# A nanobody against an acidic cupin surface

Burying a carboxylate costs it its water, so a binder must supply a hydrogen bond or a positive charge in return. That was the problem posed by this site on an Actinomycetes (S)-ureidoglycine aminohydrolase cupin domain-containing protein, where glutamates and aspartates lie among valines and aromatic rings. All structures here were computed, and every gain, loss or tie is likewise an estimate and not a measurement.

Target sequence: MTALQPNGVLRAAHVPVELVDVPADQSVAGRPQTGSVELGTLGEVEVGIWEMTEGTMTDVESDEIFVVLSGRATVEFADGTEPLTLVAGDVVRLAEGARTTWTVTERLRKIYLT

Starting nanobody: QVQLVESGGGSVQAGGSLRLSCAASGSTSRIHAMGWFRQAPGKEREGVAALVVSVGITYYADSVKGRFTVSLDNAKNTVYLQMNSLKPEDTALYYCAAIRYSHNGYLGPQDMKYWGQGTQVTVSA

Folding the sequences together gives this model.
């Protein structure tokens, strides 16, 4: 179990994440894989780790904030919102229902809050 | 907290129709997706249909495509499963389920966070 304990610490870069293929109808190129590990909650907010391997996929987003730990990606929006180019240290907000295309060029790991 | 209450189950002859309802209450503004699952005696729980709330995208198990329709009434926070052309193999305990966040795009039983108590559907030959 990979739960963050009270007064504890987790080395987020080293937490194992089980990856599975992105569903066929969301996989655009490169057969990317994704996975996540819930670390715990703070009030009603779930905190966890998410990872995506190199490739391109589409998604419908949940309301979330995330911090990029490592990797490189571009996120495009179907509604014409300016694309995001993401690197380690970036803090991002995604709106519920946003239709996105993720292109990962270096395996991306993020901490999410939702 | 999200609470889910199913209704509409019952007994019907093969070829008949039933409509299941699932009313959601509590922190429903945070629901990302809702779905219907079923479990027949001696079998594992399987996905039947699912709906992504914000955009209305639906998914169906191959065994029910063309016969079942999932829909949402946002004003009532209620998801429906219209089941037509019912077969004896559709006999199962039907569950409503919901999730606030899907990290990998799958909406299977292992991905759902909130579950109803289930409503029985029995289809006789």
């Amino acid at each position: 179990m990979t739960a963050l304990q009270p007064n504890g610490v987790l080395r987020a870069a080293h937490v194992p994440v089980e990856l599975v293929d992105v569903p066929a109808d969301q996989s655009v190129a490169g057969r990317p894989q994704t996975g996540s590990v819930e670390l715990g909650t703070l009030g009603e907010v779930e905190v966890g780790i998410w990872e995506m391997t190199e490739g391109t996929m589409t998604d419908v987003e949940s309301d979330e904030i995330f911090v990029v730990l490592s990797g490189r990606a571009t996120v495009e929006f179907a509604d014409g919102t300016e694309p995001l180019t993401l690197v380690a240290g970036d803090v991002v907000r995604l709106a519920e229902g946003a239709r996105t295309t993720w292109t990962v060029t270096e395996r991306l790991r993020k901490i999410y809050l939702t | 907290q999200v609470q889910l209450v199913e209704s509409g189950g019952g007994s019907v002859q093969a070829g008949g129709s039933l409509r299941l309802s699932c009313a959601a209450s509590g922190s429903t503004s945070r629901i990302h997706a809702m779905g219907w699952f079923r479990q027949a005696p001696g079998k594992e729980r399987e996905g039947v249909a699912a709906l992504v709330v914000s955009v209305g995208i639906t998914y169906y198990a191959d065994s029910v495509k063309g016969r079942f329709t999932v829909s949402l009434d946002n004003a009532k926070n209620t998801v429906y499963l219209q089941m037509n052309s019912l077969k004896p193999e559709d006999t199962a305990l039907y569950y409503c389920a919901a999730i606030r966040y899907s990290h990998n795009g799958y909406l299977g039983p292992q991905d759902m966070k909130y579950w109803g108590q289930g409503t029985q559907v029995t289809v006789s030959a």

Numbering runs sequentially along each chain and follows no antibody scheme. Substituted residues are always the nanobody's, and the residues they touched are the target's.

## The CDR3 tyrosines and their surroundings

The first mutant had proline in place of Ile57 and phenylalanine in place of Tyr101. Ile57 had grazed the target's Val60 and Arg99, while Tyr101 lay against Ser62, Glu64, Tyr112 and Thr114 and hydrogen-bonded to Glu64. This mutant was predicted to bind far less strongly, and it could not be placed reliably on the target. Proline, which restricts the backbone, may have distorted CDR2.

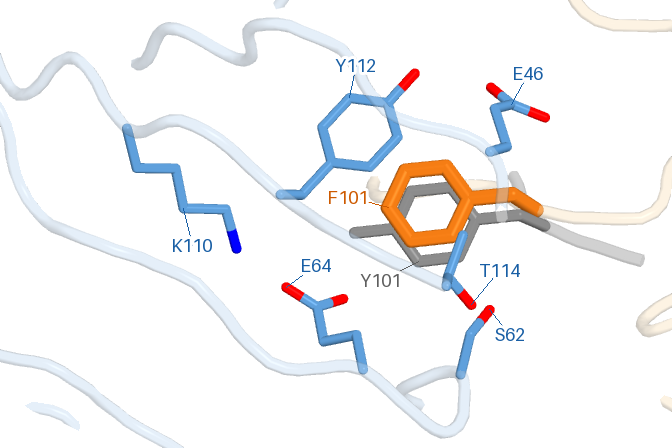
Phenylalanine in place of Tyr101 near the target's Glu64, Tyr112 and Thr114, with the old side chain gray, the new one orange and target residues blue. Dashes in these pictures mark polar contacts in a single prediction; the discussion ignores those that don't recur across predictions.

Next came proline in place of Val52, which had brushed Val60, and isoleucine in place of Tyr106, which had rested on Val20 and Pro23 and hydrogen-bonded to the Asp21 backbone. The mutant was expected to bind much less avidly than the best design so far. No dependable pose emerged, and either a strained CDR2 or the missing phenol could have been responsible.

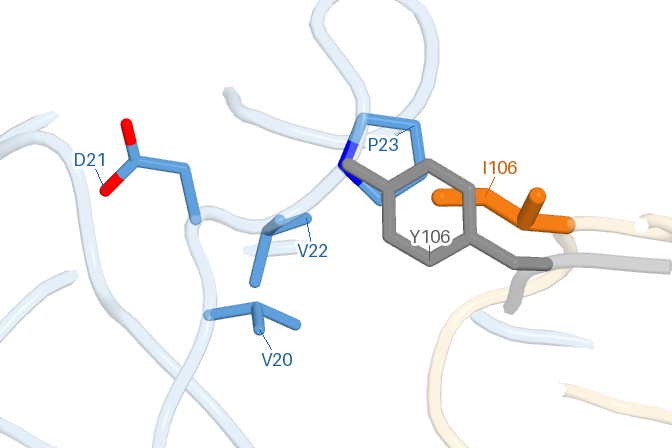
Isoleucine in place of Tyr106, with the target's Val20, Asp21 and Pro23.

Asparagine in place of Tyr101 and alanine in place of Tyr106 removed both rings, from the target's Glu64 patch and Pro23 loop respectively. Grafting them onto the best design so far loosened its predicted grip. Asn101 reached only Thr114, and Ala106 only Pro23. New contacts with the target's Val60, Arg99 and Ser62 apparently could not repay the lost surface and hydrogen bonds.

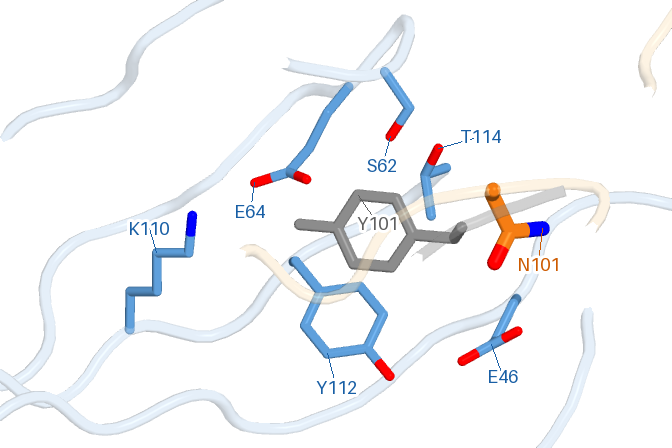
Asparagine in place of Tyr101, with the target's Ser62, Glu64, Tyr112 and Thr114.

Glutamine in place of Ser102 and arginine in place of Asn104 changed two lightly engaged residues, the first near Ser62 and the second near Val20, Pro23 and Thr34. Predicted affinity stayed about the same. Gln102 hydrogen-bonded to Asp59 and Arg104 leaned on Val20, but the nanobody's His103 lost its bonds to Glu46 and Trp50. Gains and losses seemed to cancel, and neither substitution was kept.

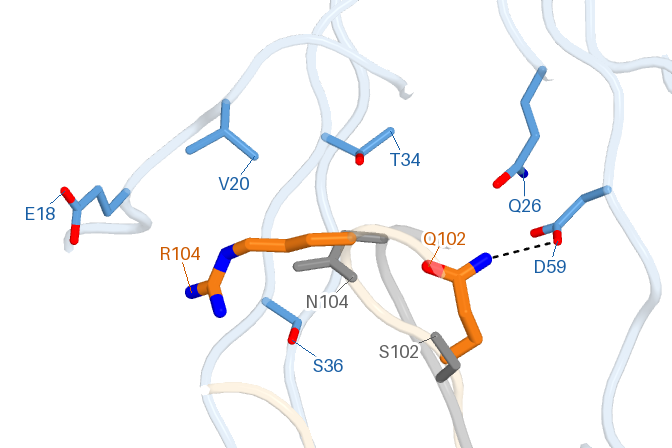
Glutamine in place of Ser102 and arginine in place of Asn104, with the target's Val20, Thr34 and Asp59.

Threonine in place of Arg100, a salt-bridge partner of Glu44, was paired with glycine in place of Tyr106 on the Pro23 loop. The mutant was predicted to bind less strongly. Both new residues only skimmed the target, and the nanobody's Lys113 lost its bridge to Glu38. Giving up two ion pairs and a ring plausibly explained the decline.

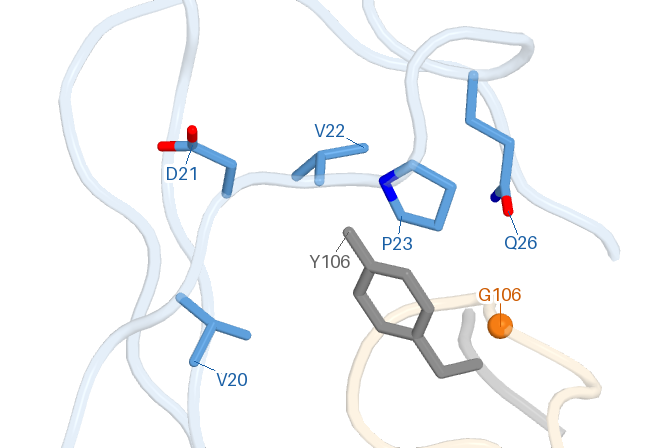
Glycine in place of Tyr106, with the target's Val20, Asp21, Pro23 and Gln26.

## The histidines and the CDR3 face

The next mutant carried asparagine in place of His32 and serine in place of Gly105. In CDR1, His32 had sat against Val60 and hydrogen-bonded to Ser62 and Glu96, whereas Gly105 just reached Pro23 and Gln26. The mutant was expected to bind far less avidly than the best design so far, and its position was uncertain. Asparagine may have been too short, or CDR3 may have needed glycine's flexibility.

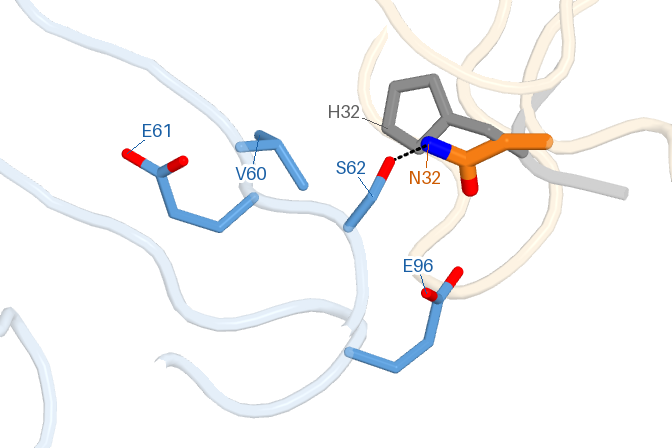
Asparagine in place of His32, with the target's Val60, Ser62 and Glu96.

Histidine in place of Arg30, which had bonded to the Thr114 backbone, came with leucine in place of His103. His103 had nestled against Ser36, Trp50 and Tyr112, hydrogen-bonding to Glu46 and Tyr112 and, through its backbone, to Trp50. This pair greatly loosened the modelled grip and left no credible pose. Leucine's side chain cannot hydrogen-bond, a likely handicap here, though its effect was not isolated.

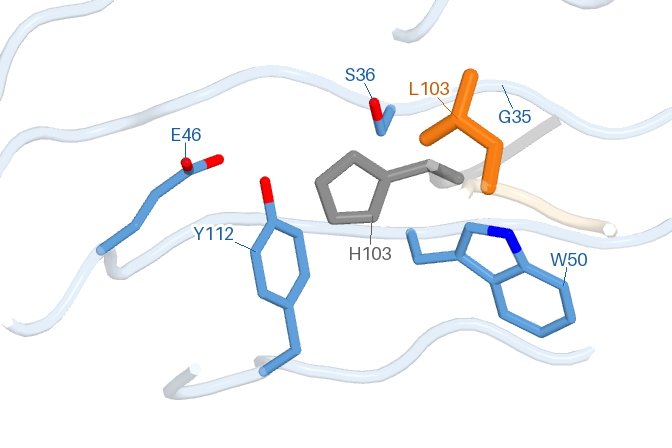
Leucine in place of His103, with the target's Ser36, Glu46, Trp50 and Tyr112.

Glutamine in place of Tyr101, at the Glu64 patch, was combined with glutamate in place of Lys113, which had formed a salt bridge with Glu38. Predicted affinity fell steeply, and the complex could not be modelled with confidence. Facing one carboxylate with another probably added repulsion to the loss of the ring.

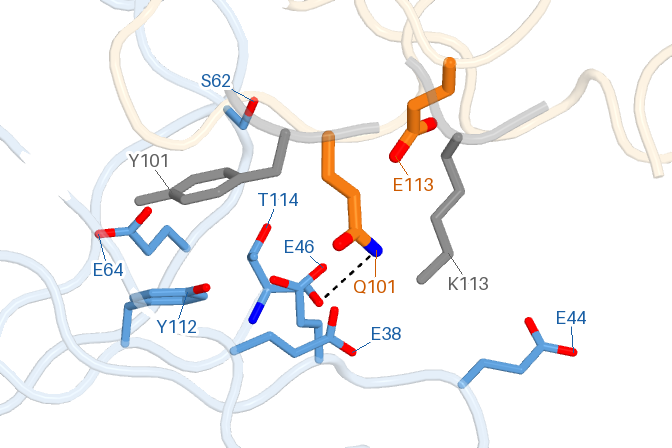
Glutamine in place of Tyr101 and glutamate in place of Lys113, with the target's Glu38, Glu64 and Tyr112.

Glycine in place of Ser54 removed a side chain lying lightly against Val60, Glu96 and Gly97, and phenylalanine in place of Tyr106 removed the hydroxyl beside the Asp21 backbone. The mutant was computed to bind much less strongly and had no trustworthy pose. A lost hydrogen bond or a floppier CDR2 could account for this.

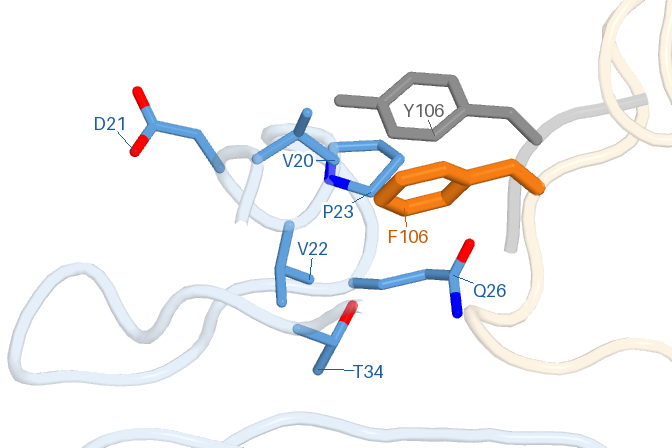
Phenylalanine in place of Tyr106, with the target's Val20, Asp21 and Pro23.

Valine in place of Tyr101 and arginine in place of Tyr106 again exchanged the rings that covered the target's Tyr112 and Pro23. This mutant was expected to bind less avidly than the best design so far. Its pose was unresolved, so valine's short reach and arginine's poor match to a nonpolar patch remained conjectures.

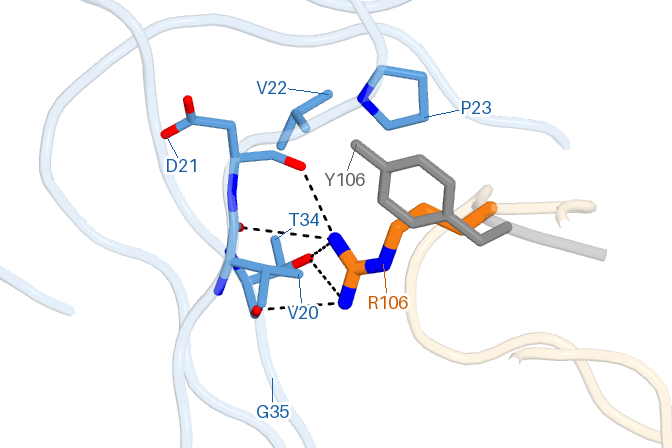
Arginine in place of Tyr106, with the target's Val20, Asp21 and Pro23.

## Around the target's Val60 and Glu64

Isoleucine in place of Val52, at the fringe of Val60, was tried with arginine in place of Gln110, which had no lasting target contact. Grafting these onto the best design so far improved its predicted grip, and both were carried forward. Ile52 settled against Val60, and the nanobody's His103 gained a hydrogen bond to Ser36. The extra carbon may have filled a gap, while Arg110, still without a steady partner, may have helped through its charge.

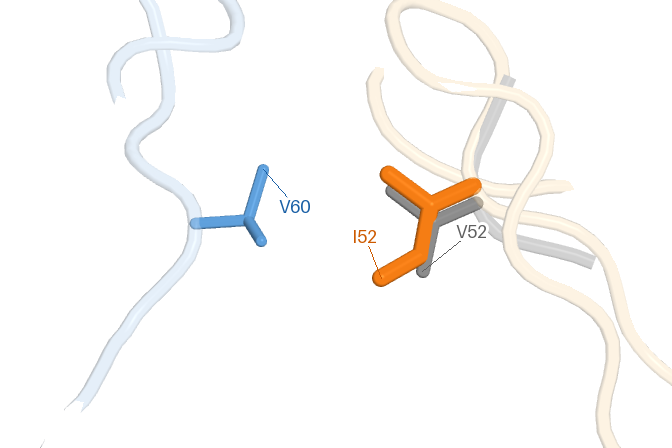
Isoleucine in place of Val52, with the target's Val60.

Phenylalanine in place of Tyr101, the hydrogen-bond partner of Glu64, was then paired with leucine in place of Gly108, which had no regular contact. Predicted affinity rose, and this became the best design so far. Phe101 lay against Trp50, Glu64, Tyr112 and Thr114, while Leu108 grazed Val20. The nanobody's His32 gained contacts with Val60 and Glu61, and its Tyr106 let go of Asp21 and Pro23. The hydroxyl at 101 thus looked dispensable, casting suspicion on the first mutant's proline, although the backgrounds differed.

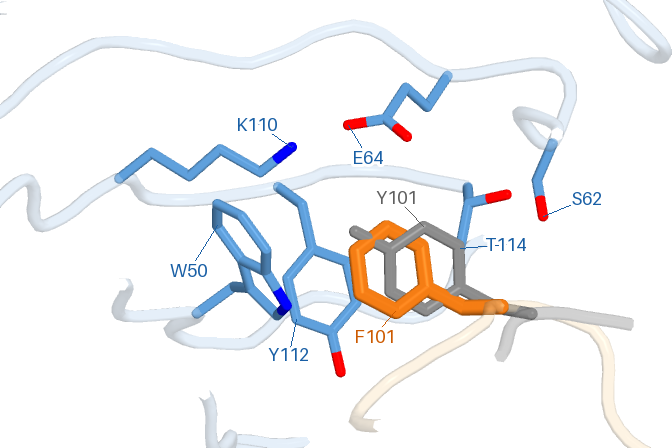
Phenylalanine in place of Tyr101, with the target's Trp50, Glu64, Tyr112 and Thr114.

Lysine in place of Arg30, by now bonded to the Glu44 and Thr114 backbones, came with arginine in place of Phe101, the ring beside Trp50 and Tyr112. The mutant was predicted to bind more strongly, and both substitutions were kept. Lys30 only brushed Glu44, but Arg101 formed a salt bridge with Glu64 while still covering Tyr112 and Thr114. The nanobody's Ser102 also bonded to Asp59. Arginine's length and charge seemed the likelier source of the gain, despite the target's like-charged Lys110 nearby.

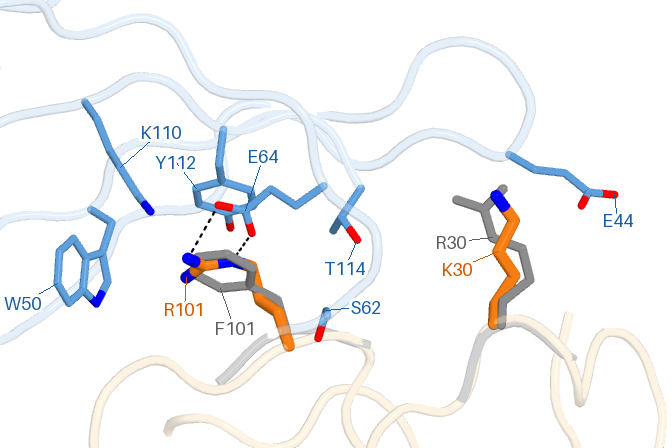
Arginine in place of Phe101 and lysine in place of Arg30, with the target's Glu44, Glu64, Lys110 and Tyr112.

## The polar rim

Phenylalanine in place of Asn104 was combined with valine in place of Arg110. At this stage Asn104 hydrogen-bonded to Thr34 and the Val20 and Asp21 backbones, and Arg110 held Glu18 by a salt bridge and a backbone bond. The mutant was expected to bind far less avidly than the best design so far. Phe104 lay against Ser36 and Val110 found no steady partner. Neither side chain could replace those polar bonds, which probably outweighed new ones made by the nanobody's Arg101.

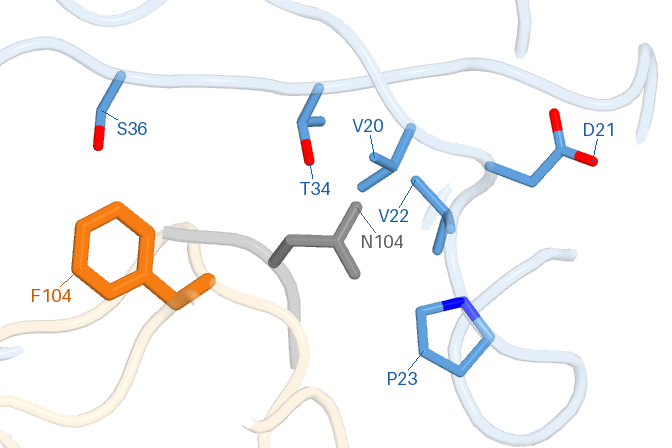
Phenylalanine in place of Asn104, with the target's Val20, Asp21, Thr34 and Ser36.

Tyrosine in place of Ser54, now hydrogen-bonded to Glu96, accompanied aspartate in place of Leu108, at the edge of Val20. Together they sharply loosened the predicted grip. Tyr54 touched Glu96 without bonding to it, Asp108 made no lasting contact, and CDR3 lost links to the target's Glu46, Trp50 and Asp59. Added bulk or a negative charge near this acidic surface may have shifted the fit.

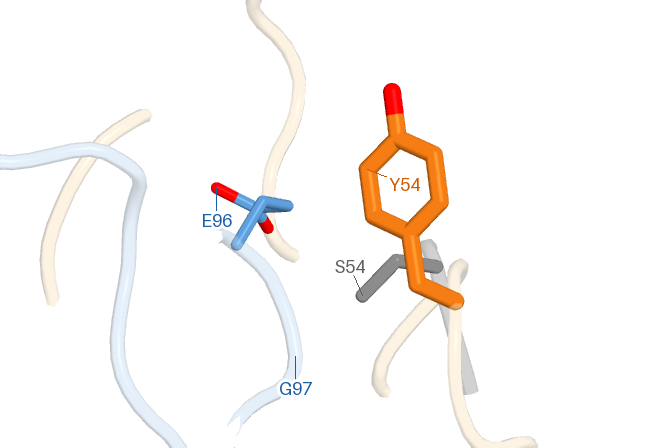
Tyrosine in place of Ser54, with the target's Glu96 and Gly97.

Serine in place of Arg101, the salt-bridge partner of Glu64, came with glutamine in place of Gly105, which skirted Pro23 and Gln26. Computed affinity dropped a long way. Gln105 gained hydrogen bonds to Val20 and Thr34, but Ser101 scarcely reached Ser62 and Thr114, and the nanobody's His32 and Arg100 lost bonds to Ser62. New bonds at the rim apparently could not offset an emptied Glu64 patch.

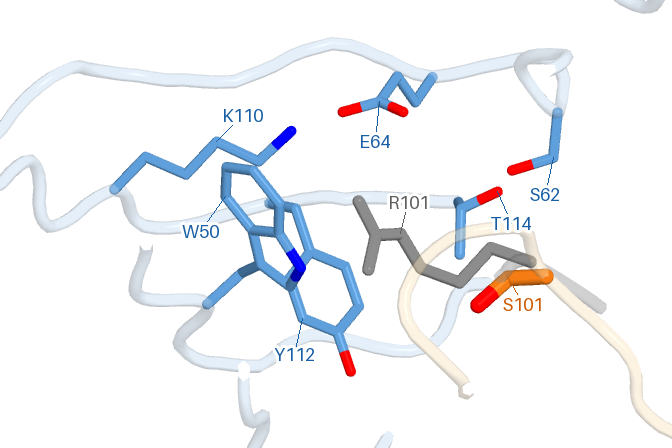
Serine in place of Arg101, with the target's Ser62, Glu64, Tyr112 and Thr114.

Valine in place of Tyr106, which by then hydrogen-bonded to Asp59 and the Val60 backbone, was paired with asparagine in place of Arg110, the partner of Glu18. The mutant was predicted to bind far less strongly. Neither new residue held any contact, and the nanobody's Arg100 lost its bridge to Glu46. Both replacements were presumably too short to reach the former partners.

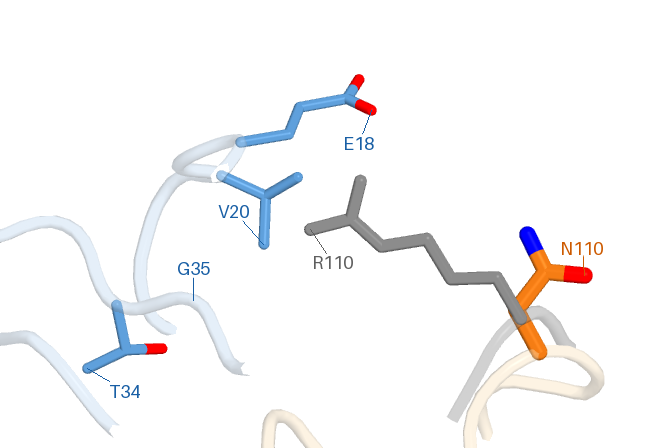
Asparagine in place of Arg110, with the target's Glu18, Val20 and Thr34.

Arginine in place of Ser27, a CDR1 residue with no steady contact, was combined with histidine in place of Asp111, which lightly touched Ser36. The mutant was expected to bind much less avidly than the best design so far. Arg27 formed a salt bridge with Glu44 and His111 made no stable contact, while the nanobody's His32 lost its contact with Glu61 and its bond to Ser62. These changes did not readily explain so large a decline.

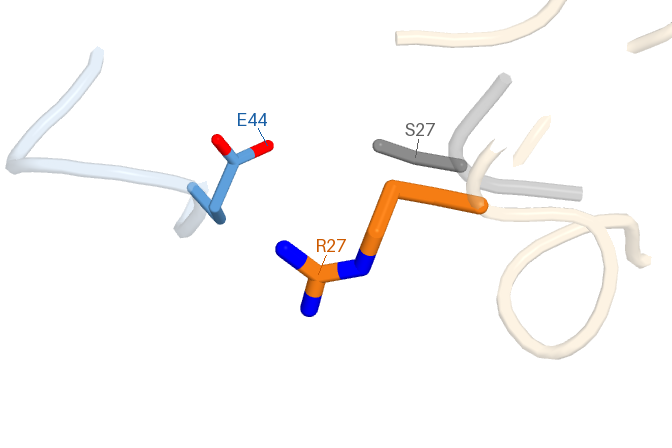
Arginine in place of Ser27, with the target's Glu44.

## The whole interface

The best design overall carried Lys30, Ile52, Arg101, Leu108 and Arg110. It was predicted to bind far more strongly than the starting nanobody, with a confidently modelled interface.

Final sequence: QVQLVESGGGSVQAGGSLRLSCAASGSTSKIHAMGWFRQAPGKEREGVAALIVSVGITYYADSVKGRFTVSLDNAKNTVYLQMNSLKPEDTALYYCAAIRRSHNGYLLPRDMKYWGQGTQVTVSA

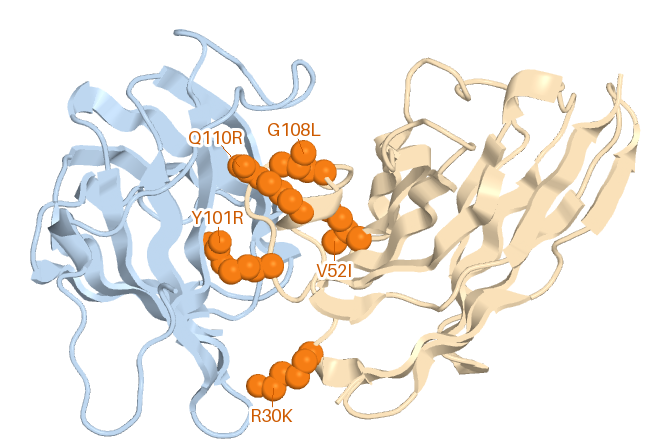
The final complex, with the target pale blue, the nanobody pale orange and side chains that differ from the start as orange spheres.

Substitutions always came in pairs, so preferences at single positions remained inferences. The predictions favored a CDR3 that met the target's carboxylates with long cations: Arg100 at Glu46, Arg101 at Glu64, Arg110 at Glu18, and Lys113 at Glu38 and Glu46. Position 101 did best with arginine or an aromatic ring, large enough to cover the target's Tyr112 and Thr114.

They also favored retaining the nanobody's hydrogen-bonding side chains: His32 at Ser62 and Glu96, Ser54 at Glu96, His103 at Ser36, Asn104 at Thr34 and the neighbouring loop, and Ser102 and Tyr106 at Asp59. Isoleucine at 52 suited the target's nonpolar Val60. They disfavored mutants with prolines in CDR2, new acidic residues in CDR3, smaller side chains at 101 or any tested replacement of Tyr106, and an extra positive charge did not by itself ensure better predicted binding.